User: The target is a YodL domain-containing protein from Bacillota.

Target sequence: MMARIEKWDEVHGNQALDEKMMAFLDSTTDQYAILQLRRSEDTVYERFSSMRELERMGLEPDIDHYEVVYTAPLLPYKDQNTMLEELYAKFNVSRPDDFTGHSLSVSDIVALRQNGVVSCHYVDSIGFQELPGFLKPENYLKAA

Starting minibinder sequence: SLEELAEEILEVVEEVLEDYDADYKIYLGDDFIKVLIISEDAEEIIEEIIEELIKRLGISEKRIKRGGIYPVKSLGKEIGELIIHAHEQ

The predicted pose of the binder on its target:
């Protein structure tokens, strides 16, 4: 009954500096990060929206609406799409004990940092869509 | 209440899954319910669940959103995501 129904873990972060974002950007090894929308009135229509639905509403993903809920070392991979699919599965089937967000869903973003280069990938209703320029590391690192 | 709806959705999911080799998870949010299906047949299962939610529970199509279908090649399965909102979107 209710025990077989899990509580959704809302993300209630703020816009202040996030320790996990800095850990993602400052690591000496390749990393990935999971970004999830904060629960707020500003994000009501963004949550669970495909890229196409956002476009129809005149919206685009806004990093100021997101919080980094997890970061970890990125293991080598041959195929990026397969790796993103494996991360989707991981964060829906066997989320780590120190994960602070909810199950990975449409509207979430996976950031990858490989050899110092960051790319962001929107979890779309079909596959993953790259978001060029979504996260600008210089906005975080040079302010330090 | 949304909690009572989640229990009804759970019953629908379990009944649909009687004919499949599948796992599921259900999440209760403040104003939505997320259903996750893990199966080789996840897309088919999601569509059957949607049909039953409309027919048996009278849930408006405007409250139902398909999340996505994501292959997990290492398992030979798919993960399907379905969102049921408390109110029309």
């Amino acid at each position: 009954m209710m025990a077989r129904i899990e509580k959704w873990d809302e993300v209630h972060g703020n816009q202040a500096l996030d320790e996990k974002m800095m850990a993602f950007l400052d690591s000496t090894t390749d990393q990935y990060a999971i970004l999830q929308l904060r629960r707020s009135e500003d994000t009501v229509y963004e949550r669970f929206s495909s890229m196409r639905e956002l476009e129809r509403m005149g919206l685009e993903p806004d990093i100021d609406h997101y919080e980094v809920v997890y970061t970890a070392p990125l293991l080598p991979y041959k195929d990026q799409n397969t790796m993103l699919e494996e991360l989707y599965a991981k964060f829906n089937v066997s989320r780590p004990d120190d994960f602070t967000g909810h199950s990975l869903s449409v509207s979430d973003i996976v950031a990858l940092r490989q050899n110092g280069v960051v790319s962001c990938h929107y979890v779309d209703s079909i596959g993953f869509q790259e978001l060029p320029g979504f996260l600008k590391p210089e906005n975080y690192l040079k302010a330090a | 209440s949304l909690e009572e709806l989640a229990e009804e959705i759970l019953e629908v999911v379990e009944e649909v899954l009687e004919d499949y080799d599948a796992d599921y998870k259900i999440y209760l949010g403040d104003d939505f319910i997320k259903v996750l299906i893990i199966s080789e047949d996840a897309e088919e299962i999601i569509e059957e669940i949607i049909e039953e939610l409309i027919k048996r529970l009278g849930i408006s199509e405007k409250r139902i959103k398909r999340g996505g279908i994501y292959p997990v090649k290492s398992l030979g399965k798919e993960i399907g995501e379905l969102i049921i909102h408390a109110h029309e979107q």

Reply: Every structure and binding outcome here is a computed prediction, and none is measured.

User: Binder Tyr27 lies against target Glu6, Trp8 and Ser103. Does the Tyr27→Phe variant outperform its parent, the starting design, at binding?

Reply: Yes, it is predicted to outperform, and it becomes the parent. Phe27, on the binder's first strand, keeps the same three neighbours, so the contacts do not explain why losing the hydroxyl helps.

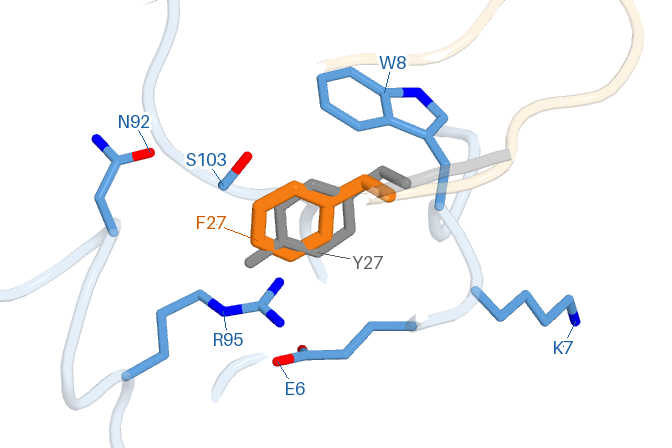
Tyr27→Phe, with the old side chain gray, the new one orange, and target residues including Glu6, Trp8 and Ser103 blue. These views use one predicted model apiece and draw its polar contacts as dashes; some don't hold up in repeat predictions, and the text doesn't count them.

User: Binder Lys34 rests on target Trp8 and hydrogen-bonds to Asn92, Ser103, Ser105 and the Leu104 backbone. What is the binding consequence of Lys34→Glu?

Reply: Decline, predicted to be large. Glu34, on the second strand, keeps only the bonds to the serines. Lysine probably fits because its long chain reaches Trp8 and its amine donates hydrogen bonds, which a carboxylate cannot.

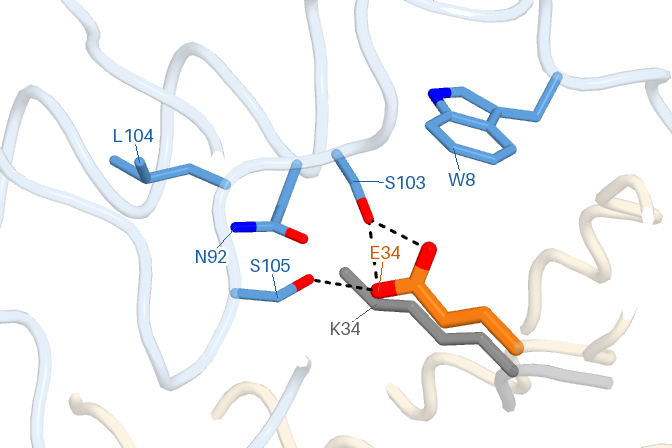
Lys34→Glu beside target Trp8, Asn92, Ser103, Leu104 and Ser105.

User: Binder Glu7 grazes target Ile5. Is Glu7→Asp likely to hurt the interaction?

Reply: No, predicted binding stays about the same, and the parent is kept. Asp7 also just brushes Ile5, suggesting this helix position contributes little.

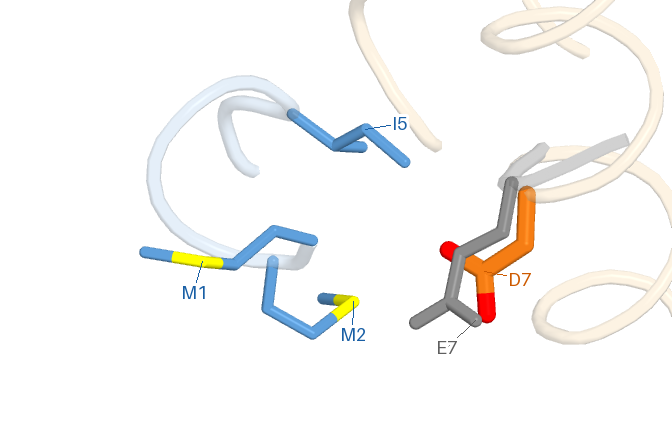
Glu7→Asp with target Met1, Met2 and Ile5.

User: Ser74, in a binder loop, hydrogen-bonds to target Glu86. Does Ser74→His outperform the parent?

Reply: No, it is predicted to underperform, so serine stays. His74 keeps the bond and adds packing against Glu86, leaving the decline unexplained by contacts.

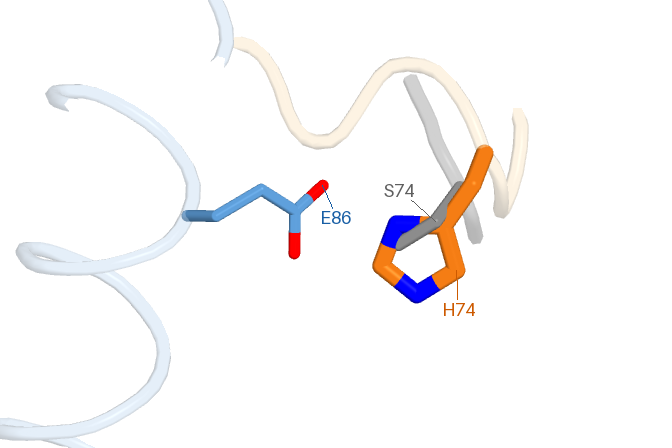
Ser74→His beside target Glu86.

User: Binder Tyr70 sits against target Tyr88, Val123 and Phe128 and bonds to the Asp124 backbone. What verdict describes the effect of Tyr70→Lys?

Reply: Improvement, as modelled, making this the parent. Lys70, on the third strand, keeps all those contacts except Val123, while binder Glu81 gains a hydrogen bond to target Tyr88. A slender, positive side chain may suit this site better than a ring.

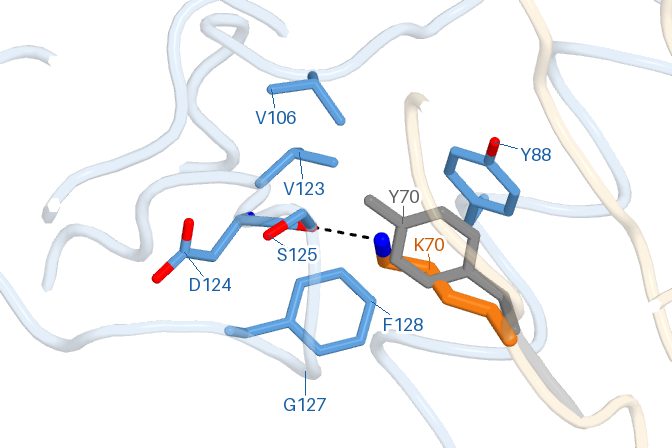
Tyr70→Lys among target Tyr88, Val123, Asp124 and Phe128.

User: Binder His85 only brushes target Phe48. Is His85→Phe likely to hurt?

Reply: No, binding is expected to stay about level, and the parent stands. Phe85 settles against Phe48, and binder Asp31 gains a salt bridge to target Arg47, but binder Lys25 loses one to target Glu6. These changes may cancel.

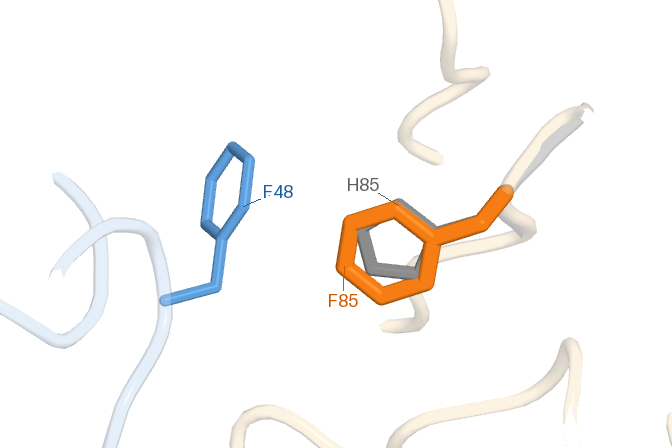
His85→Phe beside target Phe48.

User: Binder Tyr24 leans on target Arg4 and hydrogen-bonds to it. Does Tyr24→Ser outperform the parent?

Reply: No, they are predicted to perform alike, so tyrosine stays. Ser24 makes no lasting contact with the target, which suggests those interactions are dispensable.

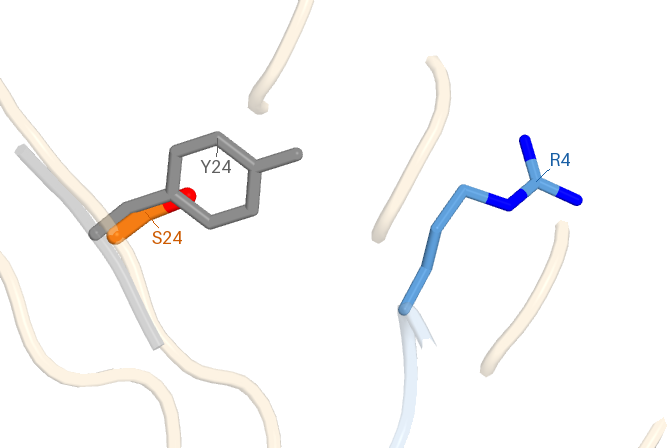
Tyr24→Ser with target Arg4.

User: Binder Leu28 pairs backbone to backbone with target Glu6 and Trp8. What is the consequence of Leu28→Ile?

Reply: None to speak of in predicted binding, so the parent is unchanged. Ile28 keeps the pairing and touches target Ile5, while binder Glu7 loses that contact. Backbone bonding probably matters more here than the difference in branching.

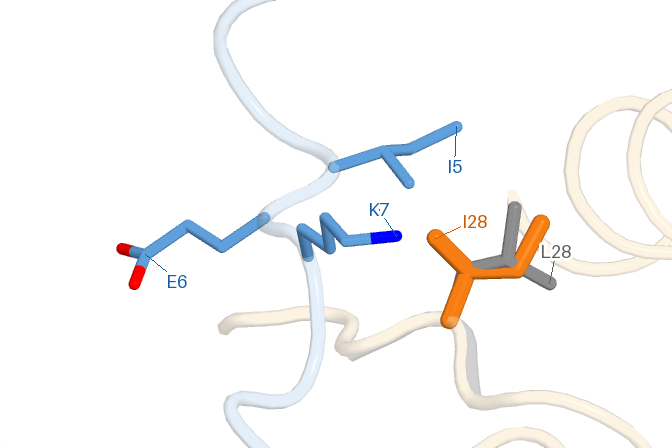
Leu28→Ile alongside target Ile5, Glu6 and Lys7.

User: Binder Gly67 grazes target Val106, Asp124 and Ser125. Binder Pro71 rests on target Glu85, Lys73 bonds to target Thr82, and His85 brushes target Phe48. Is Gly67→Ala + Pro71→Lys + Lys73→Glu + His85→Phe likely to hurt?

Reply: No, it is predicted to help, and all four mutations enter the parent. Ala67 meets target Val106 and Phe85 meets target Phe48. Lys71 only skims target Glu85, to which Glu73 makes a backbone hydrogen bond. Binder Ile69 also gains backbone pairing with target Ser125. A snugger third strand may be responsible, but no single mutation can take the credit, and His85→Phe alone is neutral.

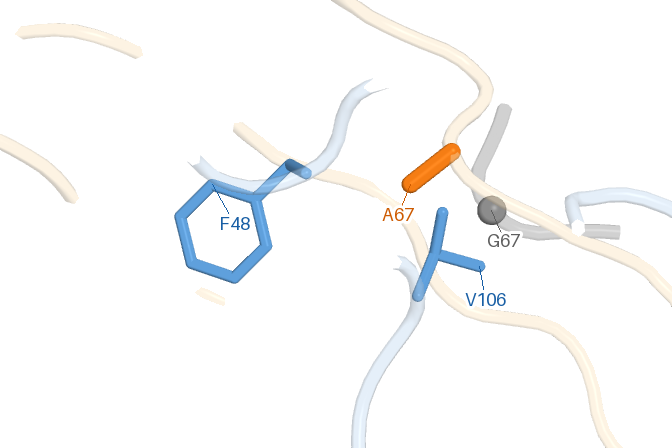
Gly67→Ala with target Phe48 and Val106.

User: Binder Phe27 touches target Glu6 and Trp8; Lys34, target Trp8, Ser103 and Ser105; Val72, target Ala89; and Glu81, target Tyr88, Ser105 and Val106. Does Phe27→Gln + Lys34→Phe + Val72→Leu + Glu81→Tyr outperform the parent?

Reply: No, it is predicted to underperform by a wide margin and is dropped. Leu72 and Tyr81 keep their partners, and Gln27 bonds to target Glu6 and Ser103. Neither Gln27 nor Phe34 retains Trp8, however, and Phe34 loses both serine hydrogen bonds. Those losses plausibly contribute, though the mutations' effects cannot be separated.

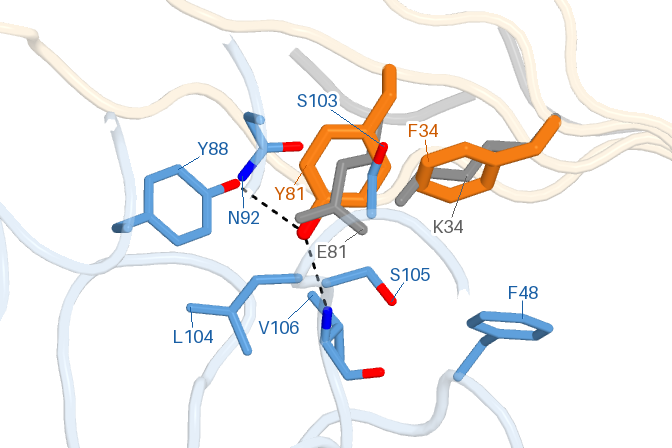
Glu81→Tyr + Lys34→Phe near target Tyr88, Ser103, Ser105 and Val106.

User: Binder Lys70 lies against target Tyr88, Gly127 and Phe128 and bonds to the Asp124 backbone. What word sums up Lys70→Trp?

Reply: Decline, in the prediction, so lysine stays. Trp70 adds contacts with target Val123, Ser125 and Ile126, but binder Lys25, Lys34 and Ser74 each lose a hydrogen bond. The bulky ring may gain local contact at the expense of the wider fit.

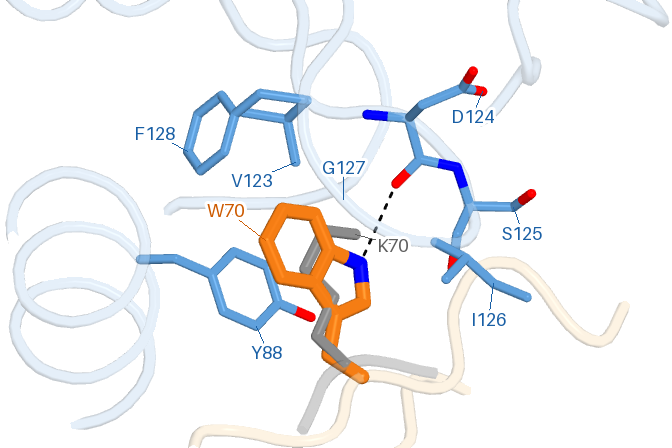
Lys70→Trp with target Tyr88 and Val123 through Phe128.

User: Binder Ile26 touches target Ile5 and pairs with the Glu6 backbone. Binder Gly68 skims target Val106 and Ser125, Lys70 sits as before, and Ile79 rests on target Tyr88 and Ala89. Is Ile26→Leu + Gly68→Ala + Lys70→Gln + Ile79→Lys likely to hurt?

Reply: Yes, predicted binding falls sharply, and the parent remains. Leu26 adds pairing with target Arg4, Ala68 meets target Ser125, and Gln70 trades target Phe128 for Ile126. Lys79 leaves target Ala89 for Asn92. Placing a charge on that nonpolar helix patch may be costly, but it is only one of four changes.

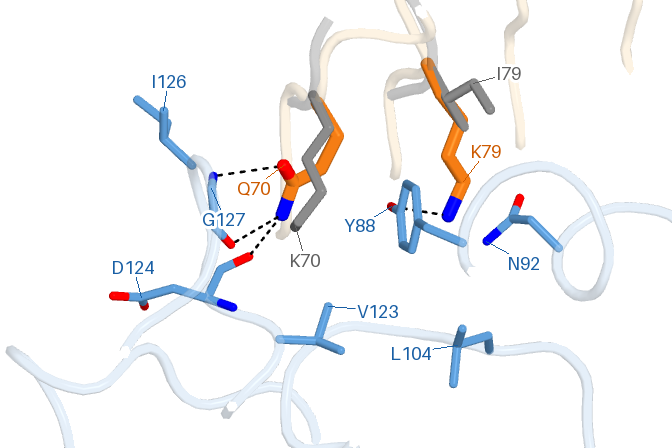
Lys70→Gln + Ile79→Lys near target Tyr88, Asn92, Asp124 and Gly127.

User: Binder Ala6 touches target Ile5, and binder Asp30 forms a salt bridge with target Arg39, close to Glu10. With binder Lys70 and Ile79 both on target Tyr88, does Ala6→Ile + Asp30→Ser + Lys70→Glu + Ile79→Leu outperform the parent?

Reply: No, it is computed to bind far worse and is discarded. Ile6 hardly reaches Ile5, Ser30 swaps the salt bridge for hydrogen bonds, and Leu79 keeps its neighbours. Glu70 loses target Phe128 and the bond to the Asp124 backbone. The lost bridge and reversed charge could both matter.

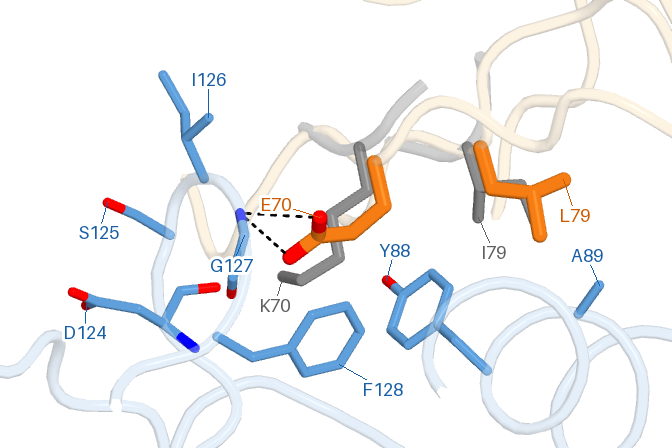
Lys70→Glu + Ile79→Leu with target Tyr88, Ala89, Asp124 and Phe128.

User: Binder Leu10 contacts target Arg4 and Ile5; Phe27, target Glu6 and Trp8; and Phe32, target Trp8, Arg47 and Phe48. Binder Gly68 grazes target Val106 and Ser125. What follows from Leu10→Glu + Phe27→Tyr + Phe32→His + Gly68→Lys?

Reply: Decline, as modelled, so none is kept. Tyr27 adds target Ser103, His32 bonds to target Arg47, and Lys68 pairs with the target Ser125 backbone. But Glu10 makes only glancing contacts, and binder Glu14 loses its salt bridge to target Arg4. Looser helix packing may contribute, as may undoing the favorable Tyr27→Phe.

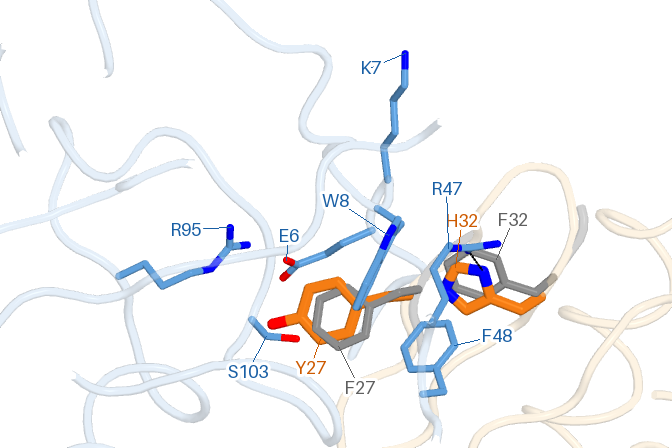
Phe27→Tyr + Phe32→His near target Glu6, Trp8, Arg47 and Phe48.

User: Binder Lys25 bonds to the target backbone at Asn92 and Val93, and binder Phe27, Lys70 and Glu81 sit as described. Is Lys25→Glu + Phe27→Leu + Lys70→Val + Glu81→Tyr likely to hurt?

Reply: Yes, it is expected to hurt greatly, and the parent stands. Glu25 loses both bonds and sits near the like-charged target Glu6, despite bridging to target Arg95. Leu27 keeps only target Trp8, Val70 keeps only target Tyr88, and Tyr81 lacks the hydrogen bond to Tyr88. The losses probably add up.

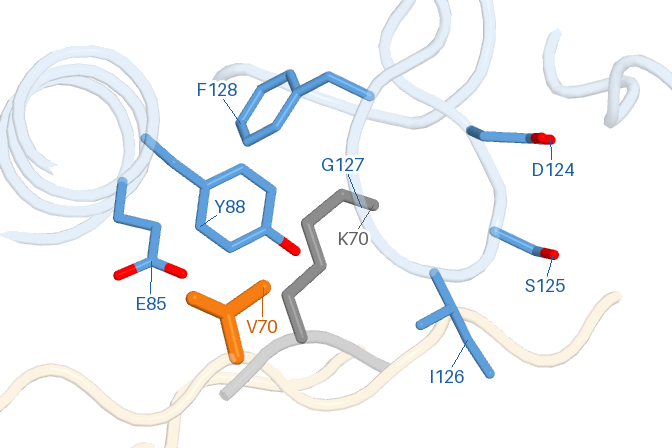
Lys70→Val with target Tyr88 and Asp124 through Phe128.

User: Binder Glu81 lies against target Tyr88 and Ser105, bonding to Tyr88 and the Val106 backbone. Does Glu81→Leu outperform the parent?

Reply: No, it is predicted to underperform severely, so glutamate stays. Leu81, on the fourth strand, touches target Tyr88 and Asn92 but makes neither hydrogen bond, and binder Phe32 loses target Trp8. This site appears to need a hydrogen-bond acceptor.

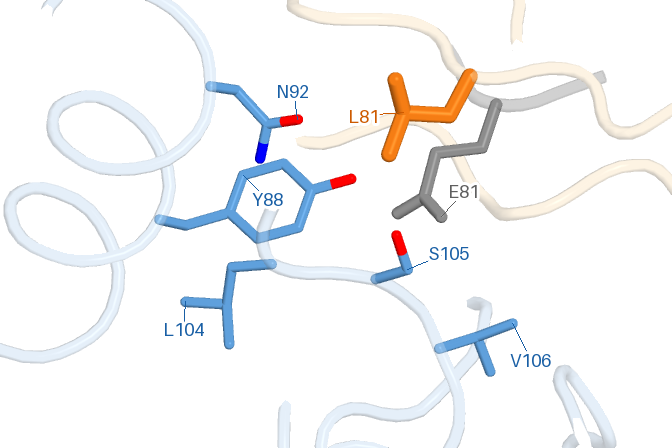
Glu81→Leu among target Tyr88, Asn92, Ser105 and Val106.

User: Which design is best overall?

Reply: The one carrying Tyr27→Phe + Gly67→Ala + Tyr70→Lys + Pro71→Lys + Lys73→Glu + His85→Phe. It is predicted to bind far better than the start, with a confidently modelled interface.

Final sequence: SLEELAEEILEVVEEVLEDYDADYKIFLGDDFIKVLIISEDAEEIIEEIIEELIKRLGISEKRIKRAGIKKVESLGKEIGELIIFAHEQ

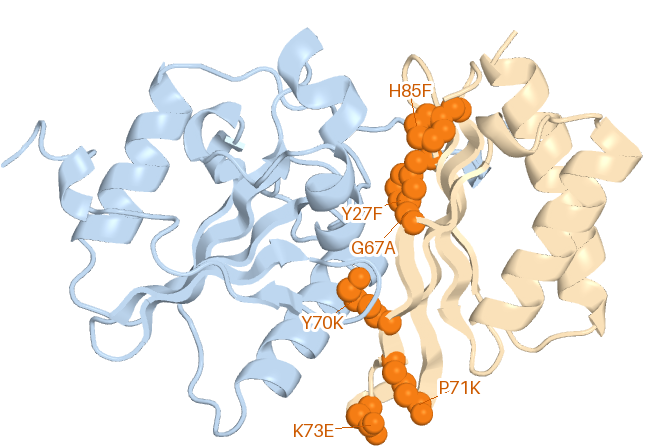
The final complex, with the target pale blue, the binder pale orange, and side chains that differ from the start as orange spheres.

User: What does this target want from a binder?

Reply: The predictions favor a sheet whose backbone pairs with target Glu6 and Trp8 through binder positions 26 and 28, and with target Ser125 through position 69. The clearest side-chain needs are polar: binder Lys34 donating hydrogen bonds to target Ser103 and Ser105, and binder Glu81 accepting them from target Tyr88 and the Val106 backbone.

Elsewhere on the binder, they favor phenylalanine over tyrosine at 27, lysine over large aromatics at 70, and serine over histidine at 74. The best model also has nonpolar binder Leu10, Phe32 and Ile79 against target Ile5, Phe48 and Ala89 respectively, with binder Lys25 and Asp30 making polar contacts, though these five change only in combined variants. Binder positions 7, 24, 28 and 85 tolerate the substitutions tried.

The predictions argue against an acid at 34, a purely hydrophobic side chain at 81, and adding bulk merely to touch more of the target.